Scientist: The target is 8-oxo-dGTP diphosphatase from Paenibacillus, and the binder is a small designed protein.
Target sequence: MSKVEMTNMCMIHDRSTGKVLMQDRIKSWKGLSFPGGHVEDGESIIDSTIREIKEETGLTIADLELCGIVNWYNDVTGDKYLVFSYRTETFSGQLLEQTEEGRLLWVDKSELPSLPLAEGLKGRLPMFLDKAYSEGFGVWNEHRKSEMKWQ
Starting binder sequence: QRPPLAEAILRAFEVYEDGYSDDDPPPDAAIHALLDPFDDDDLLDAVLDELLPLFAEDAESSPEGRLRFRIFRRFVRRVRYLRRFRRRRRRRRR

The two are predicted to dock like this:
Amino acid sequence: MSKVEMTNMCMIHDRSTGKVLMQDRIKSWKGLSFPGGHVEDGESIIDSTIREIKEETGLTIADLELCGIVNWYNDVTGDKYLVFSYRTETFSGQLLEQTEEGRLLWVDKSELPSLPLAEGLKGRLPMFLDKAYSEGFGVWNEHRKSEMKWQ
Amino acid sequence: QRPPLAEAILRAFEVYEDGYSDDDPPPDAAIHALLDPFDDDDLLDAVLDELLPLFAEDAESSPEGRLRFRIFRRFVRRVRYLRRFRRRRRRRRR
């Protein structure tokens, strides 16, 4: 019986400064990335995103816009791994100074393509920035991970 | 010191943790390479259950420990799932 796992990511954009919030992951997921996490049992995808952002950053977000989905399929087990990619300009509260996942920092949105991003994030930027794709599709198993098919 | 299965689990977790990201599917290679030689699923489950509270204690001491425990919990779920999948495939071949 195949398993479906769902996660989220959220690009928080401050219109007044032109900056987006990133995590500088210093351990397992090295590189800059957007905050997010797993959808837990009994949660909606939107609620899980709001909860993860509050837990990881201290910010309360609203008015989430879905930018697209990254959809991984395991061709041995039949499992699916789904990443729901959101963005928002609506946030309030104070950033946590220290987080379990790494430092939080605001970076210029225009500089994103040139930053030391976590693996795979650079290819996803058109989804977040321009809503260029509805889906990125990939196949994985214990031996391989395909290129993304952006569509 | 440590039983061989506990050492294999901790080594598999170390490799899993290094490749782990919420943004990407789970890095299963080390689970297979290091744990497939151990066929006793009841013992495997027992050792995983022994290790969980040790990681939970580390979670109380630092943000890094909290992250590590969260990843370890997902690792445990993944190991149990892959072992169940393996048992189902082996039963079908009989």
């Amino acid at each position: 019986m195949s398993k479906v796992e769902m996660t989220n990511m959220c690009m928080i954009h401050d219109r007044s400064t032109g900056k987006v919030l990133m995590q500088d992951r210093i351990k397992s997921w090295k590189g800059l990335s957007f905050p997010g996490g797993h959808v837990e049992d009994g949660e909606s995808i939107i609620d899980s995103t709001i909860r993860e952002i509050k837990e990881e950053t201290g910010l309360t977000i609203a008015d989430l816009e879905l930018c697209g989905i990254v959809n991984w399929y395991n061709d041995v087990t039949g499992d699916k791994y789904l990443v729901f990619s959101y963005r928002t300009e609506t946030f309030s509260g104070q950033l946590l100074e220290q987080t379990e996942e790494g430092r939080l920092l605001w970076v210029d949105k225009s500089e994103l393509p040139s930053l030391p991003l976590a693996e795979g994030l650079k290819g996803r930027l058109p989804m977040f920035l321009d809503k260029a794709y509805s889906e990125g599709f990939g196949v994985w198993n214990e031996h391989r991970k395909s290129e993304m098919k952006w569509q | 010191q440590r039983p061989p299965l506990a050492e294999a689990i901790l080594r598999a977790f170390e490799v899993y943790e290094d490749g782990y990201s919420d943004d990407d599917p789970p890095p299963d290679a080390a689970i297979h390479a290091l744990l497939d030689p151990f066929d006793d699923d009841d013992l495997l489950d027992a050792v995983l259950d022994e290790l969980l509270p040790l990681f939970a204690e580390d979670a109380e001491s630092s943000p890094e420990g909290r992250l590590r425990f969260r990843i370890f919990r997902r690792f445990v779920r993944r190991v149990r799932y892959l072992r169940r999948f393996r048992r189902r495939r082996r039963r079908r071949r009989r």

Colleague: Everything we say here about structures and effects is a structural model's prediction, plausible but not verified by measurement.

Scientist: The first mutant pairs Y20H with P25M, both in the binder's first loop. Y20 lightly touches the target's S28, W29 and H38, while P25 packs against the target's W72, Y81 and W140. Does the pair compromise recognition of the target?

Colleague: Yes, recognition is predicted to be badly compromised, so the start remains the running best. The model doesn't settle on a placement for this mutant, so there are no new contacts to read. Methionine is more flexible than proline and may suit the aromatic site less well, but the pair can't tell us which change does the harm.

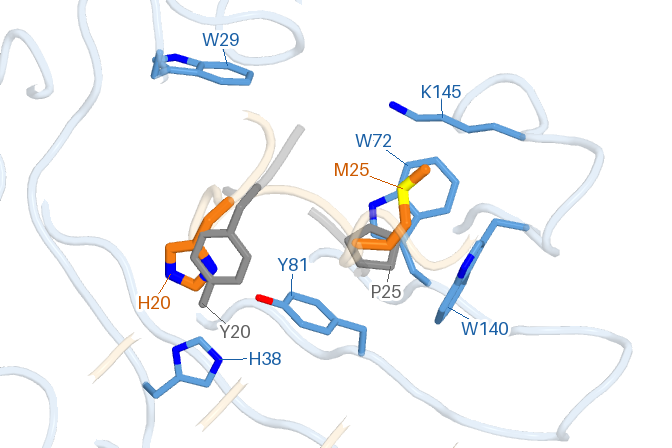
Close-up of Y20H and P25M, with the old side chains in gray, the new ones in orange and the target's residues, including W29, H38, W72, Y81 and W140, in blue. These views use one predicted model apiece and draw its polar contacts as dashes; only those that persist from model to model count as bonds in the text.

Scientist: Next, Y20L comes with H32F. Y20 is the same loop tyrosine, and H32, on the binder's second helix, hydrogen-bonds to the target's E142 and packs against it. Would you expect this pair to help the binder engage the target?

Colleague: No, it is expected to hinder engagement, and the running best stands. Again the model offers no trustworthy placement. Both new side chains are purely hydrophobic, so one likely cost is the polar link from H32 to E142, though the changes aren't separated.

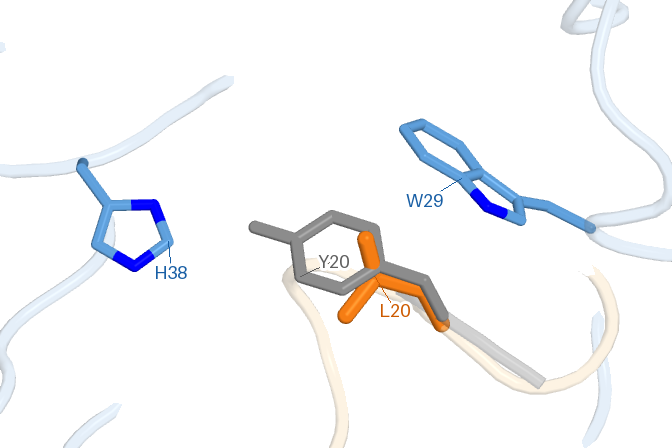
Close-up of Y20L beside the target's W29 and H38.

Scientist: Now E17R with P25Q. E17, on the binder's first helix, only grazes the target's S28; P25 still sits against W72, Y81 and W140 of the target. Gain, loss or no change?

Colleague: A predicted loss, so nothing is carried forward. This mutant's placement is uncertain too. Glutamine puts a polar, flexible side chain where proline met aromatic rings, which may be part of the problem, but E17R could contribute as well.

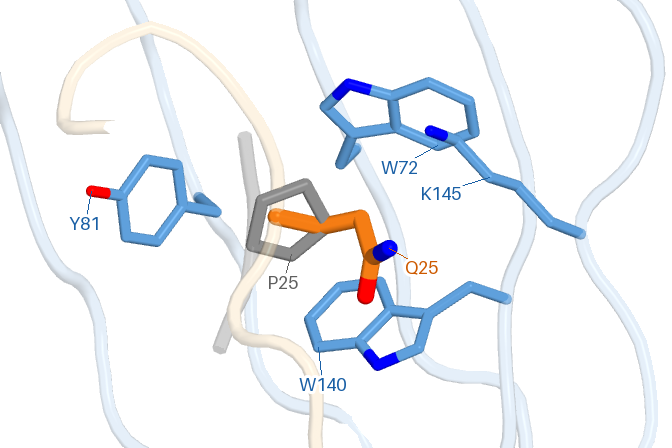
Close-up of P25Q near the target's W72, Y81, W140 and K145.

Scientist: A single change this time: P63L, on the binder's long fourth helix. P63 packs against the target's E100. Comment on whether it favours or disfavours binding to the target.

Colleague: It is predicted to favour binding, and P63L joins the running best. L63 packs against the target's Q98 and T99 as well as E100, while nearby L67 lets go of E101. Leucine's longer side chain probably covers more of this loop than proline can.

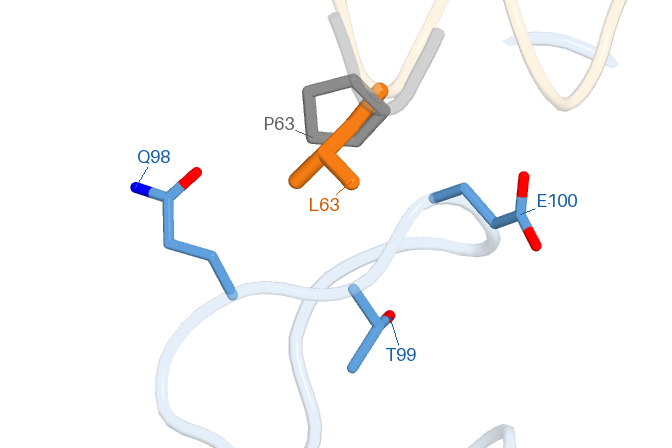
Close-up of P63L with the target's Q98, T99 and E100.

Scientist: With L63 in place, the next mutant makes it isoleucine, L63I, and adds Y20F. L63 covers Q98, T99 and E100 of the target, and Y20 now hydrogen-bonds to the target's H38. Would you be so kind as to tell me whether this variant binds more tightly or more loosely than the running best?

Colleague: More loosely, by prediction, so L63 and Y20 stay. I63 keeps only E100, and F20 merely brushes S28. Phenylalanine lacks the hydroxyl of tyrosine, which fits the lost hydrogen bond to H38. Either change could account for the drop.

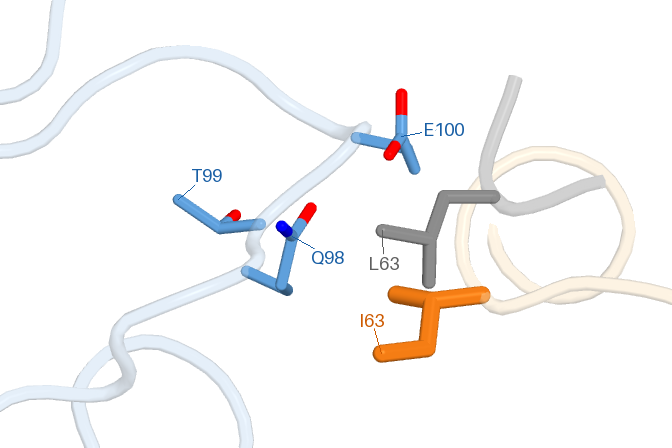
Close-up of L63I with the target's Q98, T99 and E100.

Scientist: D22A, alone, in the first loop. D22's backbone hydrogen-bonds to the target's T7 and Y81, and its side chain hydrogen-bonds to H38 and packs there. Rate it as positive, negative or null for affinity.

Colleague: Negative, most likely, and D22 is kept. A22 holds only the backbone bond to T7. Next door, D23 swaps its salt bridge with the target's R25 for one with R124 and loses its hydrogen bond to S33. The likeliest reason is that alanine has no polar group to offer H38.

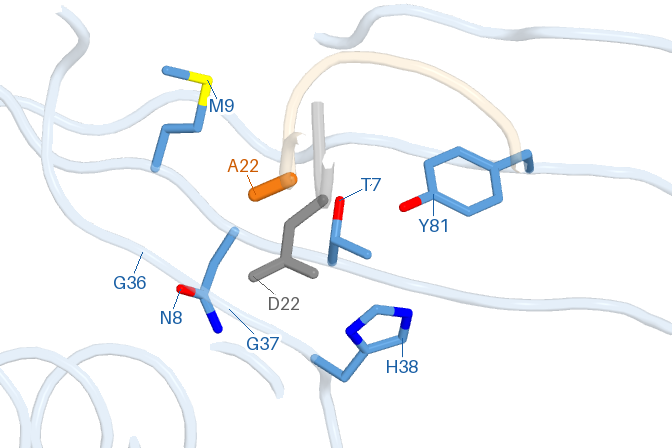
Close-up of D22A among the target's residues, including T7, H38 and Y81.

Scientist: The same position again, now D22E, together with E64D on the fourth helix. D22 has the contacts we just described, and E64 lightly touches the target's K27. Does this pair compromise recognition?

Colleague: No, recognition is predicted to be essentially unaffected, and the running best stays as it is. E22 keeps the backbone bonds to T7 and Y81 and the side-chain bond to H38, and also packs against G37. D64 loses touch with the target, and Y20 loses its bond to H38. Glutamate carries the same acid group as aspartate, which probably explains why H38 is still served.

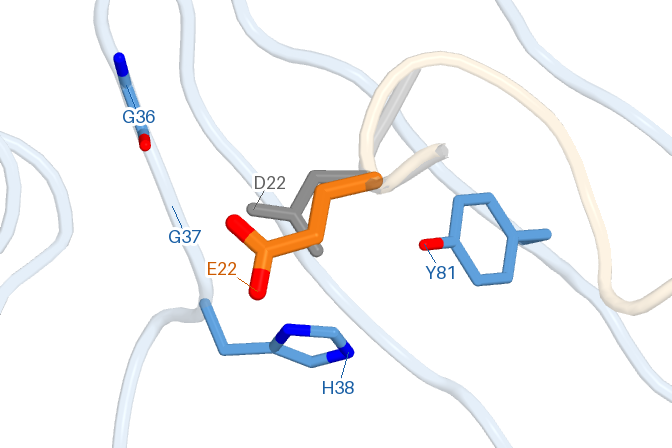
Close-up of D22E with the target's G36, G37, H38 and Y81.

Scientist: On the second helix, D28R and H32A come together. D28 sits lightly near the target's N74 and W140, and H32 packs against E142. Would you expect them to help the binder engage the target?

Colleague: No, they are expected to hinder it severely, so neither is kept. The model loses confidence in the placement, leaving no contacts to compare. Arginine reverses the charge at 28 and is much bulkier, while alanine gives E142 far less to pack against. Either could matter.

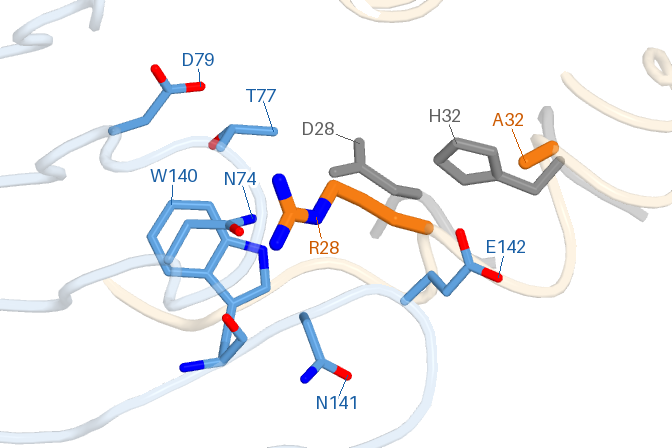
Close-up of D28R and H32A, with the variant laid onto the earlier design's pose, near the target's N74, D79, W140 and E142.

Scientist: Back to the loop, with S21D alone. S21 packs against the target's W29. Gain, loss or no change?

Colleague: A predicted gain, and S21D enters the running best. D21 forms a salt bridge with the target's R25 in place of the contact with W29. On the fourth helix, L63 drops Q98, and R68 no longer sits close to the like-charged K27. An acid facing an arginine is the simplest explanation.

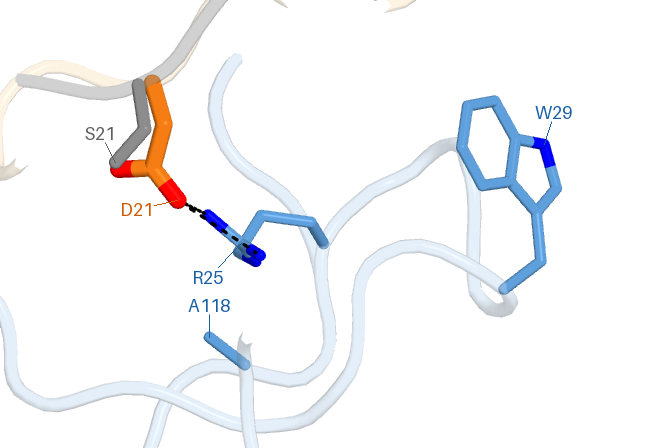
Close-up of S21D with the target's R25, W29 and A118.

Scientist: Next, P25K with Y81A. P25 packs against the target's W72, Y81 and W140. The binder's own Y81, on the fourth helix, packs against the target's D79 and hydrogen-bonds to it. Comment on whether the pair favours or disfavours binding.

Colleague: It is predicted to disfavour binding strongly, so both old residues stay. K25 still packs on the aromatic residues but also meets K145, a like charge. A81 has no steady contact with the target. The whole pose shifts, and D21 loses its salt bridge with R25. Charge repulsion at 25 and the lost bond to D79 are both plausible causes.

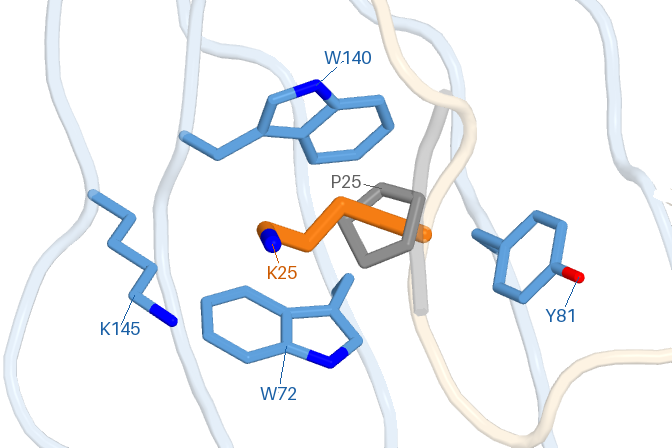
Close-up of P25K with the target's W72, Y81, W140 and K145.

Scientist: P25A then tests that position alone, from the same proline contacts. Would you be so kind as to say whether this variant binds more tightly or more loosely than the running best?

Colleague: Much more loosely, by prediction, and P25 stays. A25 still packs on W72 and W140 but loses the target's Y81. Around it, D21 trades its salt bridge with R25 for a hydrogen bond to the backbone of H38, and D22 gives up its bond to T7. Alanine is smaller than proline, so it probably fills the aromatic site poorly.

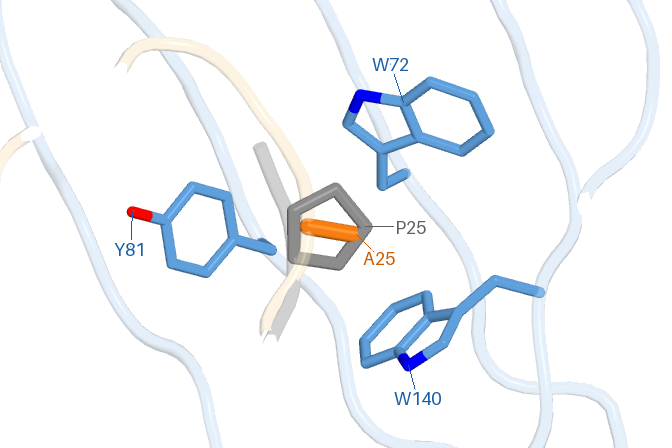
Close-up of P25A with the target's W72, Y81 and W140.

Scientist: Now E17Y with D24E. E17's backbone hydrogen-bonds to the target's K30, and loop residue D24 forms salt bridges with R124 and K145. Rate the pair as positive, negative or null for affinity.

Colleague: Positive, most likely, and both changes are carried forward. Y17 packs against the target's K27, and its backbone now bonds there. E24 keeps its salt bridges with R124 and K145. L63 regains Q98, and E64 reaches I26. Tyrosine's larger surface over K27 may help, but the credit can't be divided.

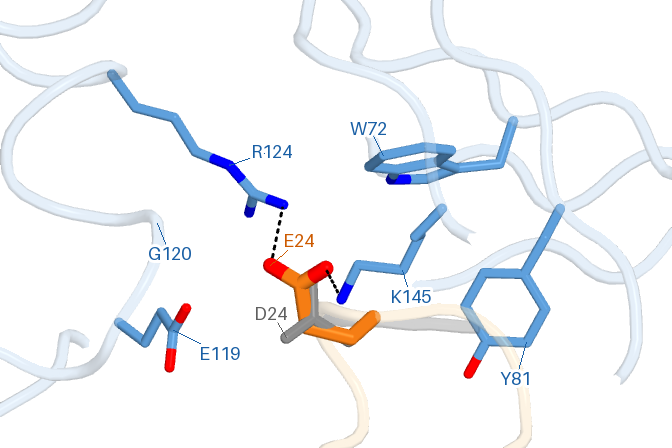
Close-up of D24E near the target's W72, Y81, E119, G120, R124 and K145.

Scientist: Two changes on the fourth helix: R70K and Y81H. R70 forms a salt bridge with the target's E101, and the binder's Y81 packs on K3 and D79 and hydrogen-bonds to D79. Does this pair compromise recognition?

Colleague: No, recognition is predicted to improve, so both join the running best. K70 pairs with E100 as well as E101. H81 keeps K3 and the bond to D79 and adds S2. One possible cost is R77 coming near K3, a like charge. Both new side chains preserve the old polar partnerships, which probably helps, but their shares are unknown.

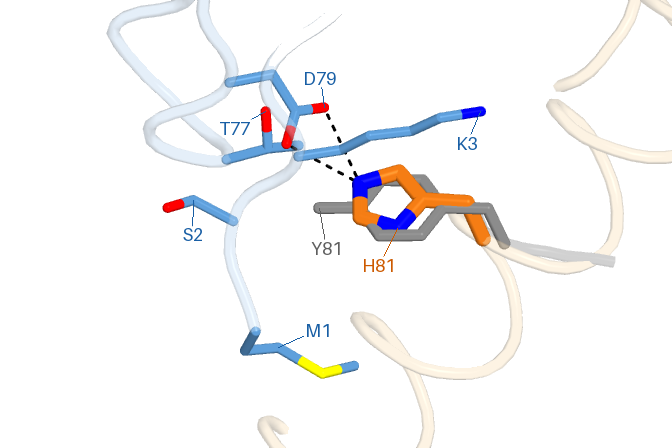
Close-up of Y81H with the target's M1, S2, K3, T77 and D79.

Scientist: H32Y, alone on the second helix. H32 packs against the target's E142. Would you expect it to help engagement?

Colleague: No, engagement seems unaffected in the prediction, so H32 stays. Y32 still packs against E142, consistent with that. Neighbouring D28 gains hydrogen bonds to N74 and W140, and A29 also meets E142, yet the contacts don't show why these additions bring no benefit.

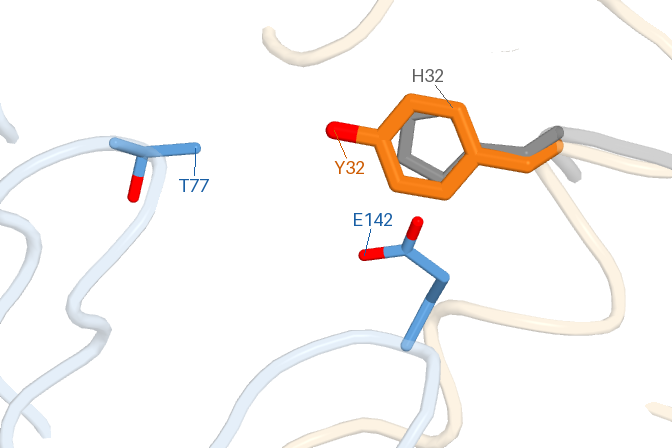
Close-up of H32Y with the target's T77 and E142.

Scientist: Near the binder's C-terminal end, R88E. R88 packs against the target's M1. Gain, loss or no change?

Colleague: No real change is predicted, and R88 is retained. E88 only grazes M1. Methionine's side chain is uncharged, so reversing the charge opposite it may matter little.

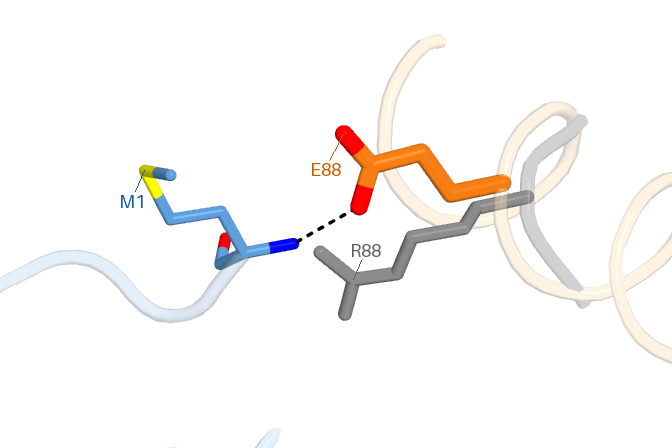
Close-up of R88E beside the target's M1.

Scientist: And D28Y with F85W. D28 packs against the target's E142, while F85, on the fourth helix, packs against V76 and T77. Comment on whether the pair favours or disfavours binding.

Colleague: It is predicted to disfavour binding strongly, and the running best is unchanged. Y28 moves to D79 and W140, hydrogen-bonding to D79, while W85 keeps V76 and T77. R78 loses its salt bridge with D79, perhaps because the bulky tyrosine now occupies that residue. D23 regains R25, so the contacts alone don't explain so large a drop.

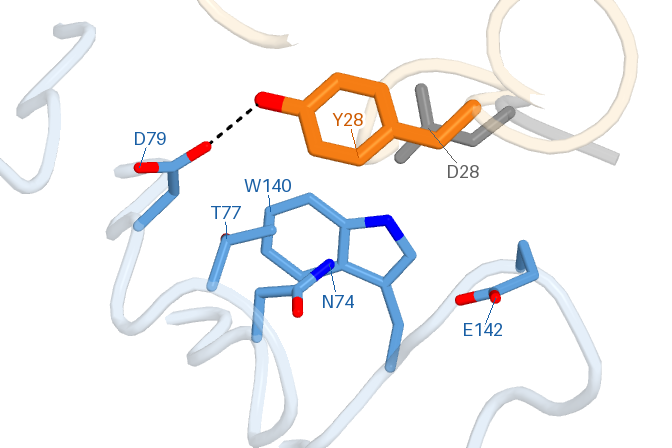
Close-up of D28Y with the target's N74, T77, D79, W140 and E142.

Scientist: Which design stands at the end?

Colleague: The one carrying P63L, S21D, E17Y, D24E, R70K and Y81H. It is predicted to be far better than the start.
Final binder sequence: QRPPLAEAILRAFEVYYDGYDDDEPPPDAAIHALLDPFDDDDLLDAVLDELLPLFAEDAESSLEGRLRFKIFRRFVRRVRHLRRFRRRRRRRRR

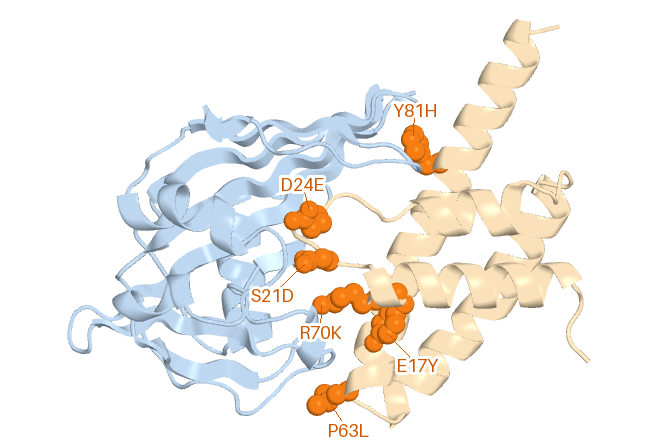
The whole final complex, with the target in pale blue, the binder in pale orange and the side chains that differ from the start as orange spheres.

Scientist: So what does this target want from a binder?

Colleague: The predictions favor a proline at 25, against the target's W72, Y81 and W140. Alanine alone does great harm there, and methionine, glutamine and lysine all appear in losing pairs. Around it, the loop wants acids: D21 for R25, an acid at 22 for H38, and D24 or E24 for R124 and K145. Glutamate seems tolerable at 22, but alanine does not.

Scientist: And the helices?

Colleague: On the fourth, leucine at 63 suits Q98, T99 and E100 better than proline; isoleucine looks doubtful, though it was only tried alongside Y20F. A basic residue at 70 suits E100 and E101, and a polar aromatic residue at 81 suits D79. Tyrosine at 17 looks useful over K27, but its share of the gain is unproven.

Scientist: What should be avoided?

Colleague: Shrinking or replacing P25, removing the acid at 22, and putting arginine or tyrosine at 28, though those last two were tried only in pairs. Y20 is also best left alone, since histidine, leucine and phenylalanine all came in losing pairs. Positions 32 and 88 look more forgiving: H32Y and R88E each change little.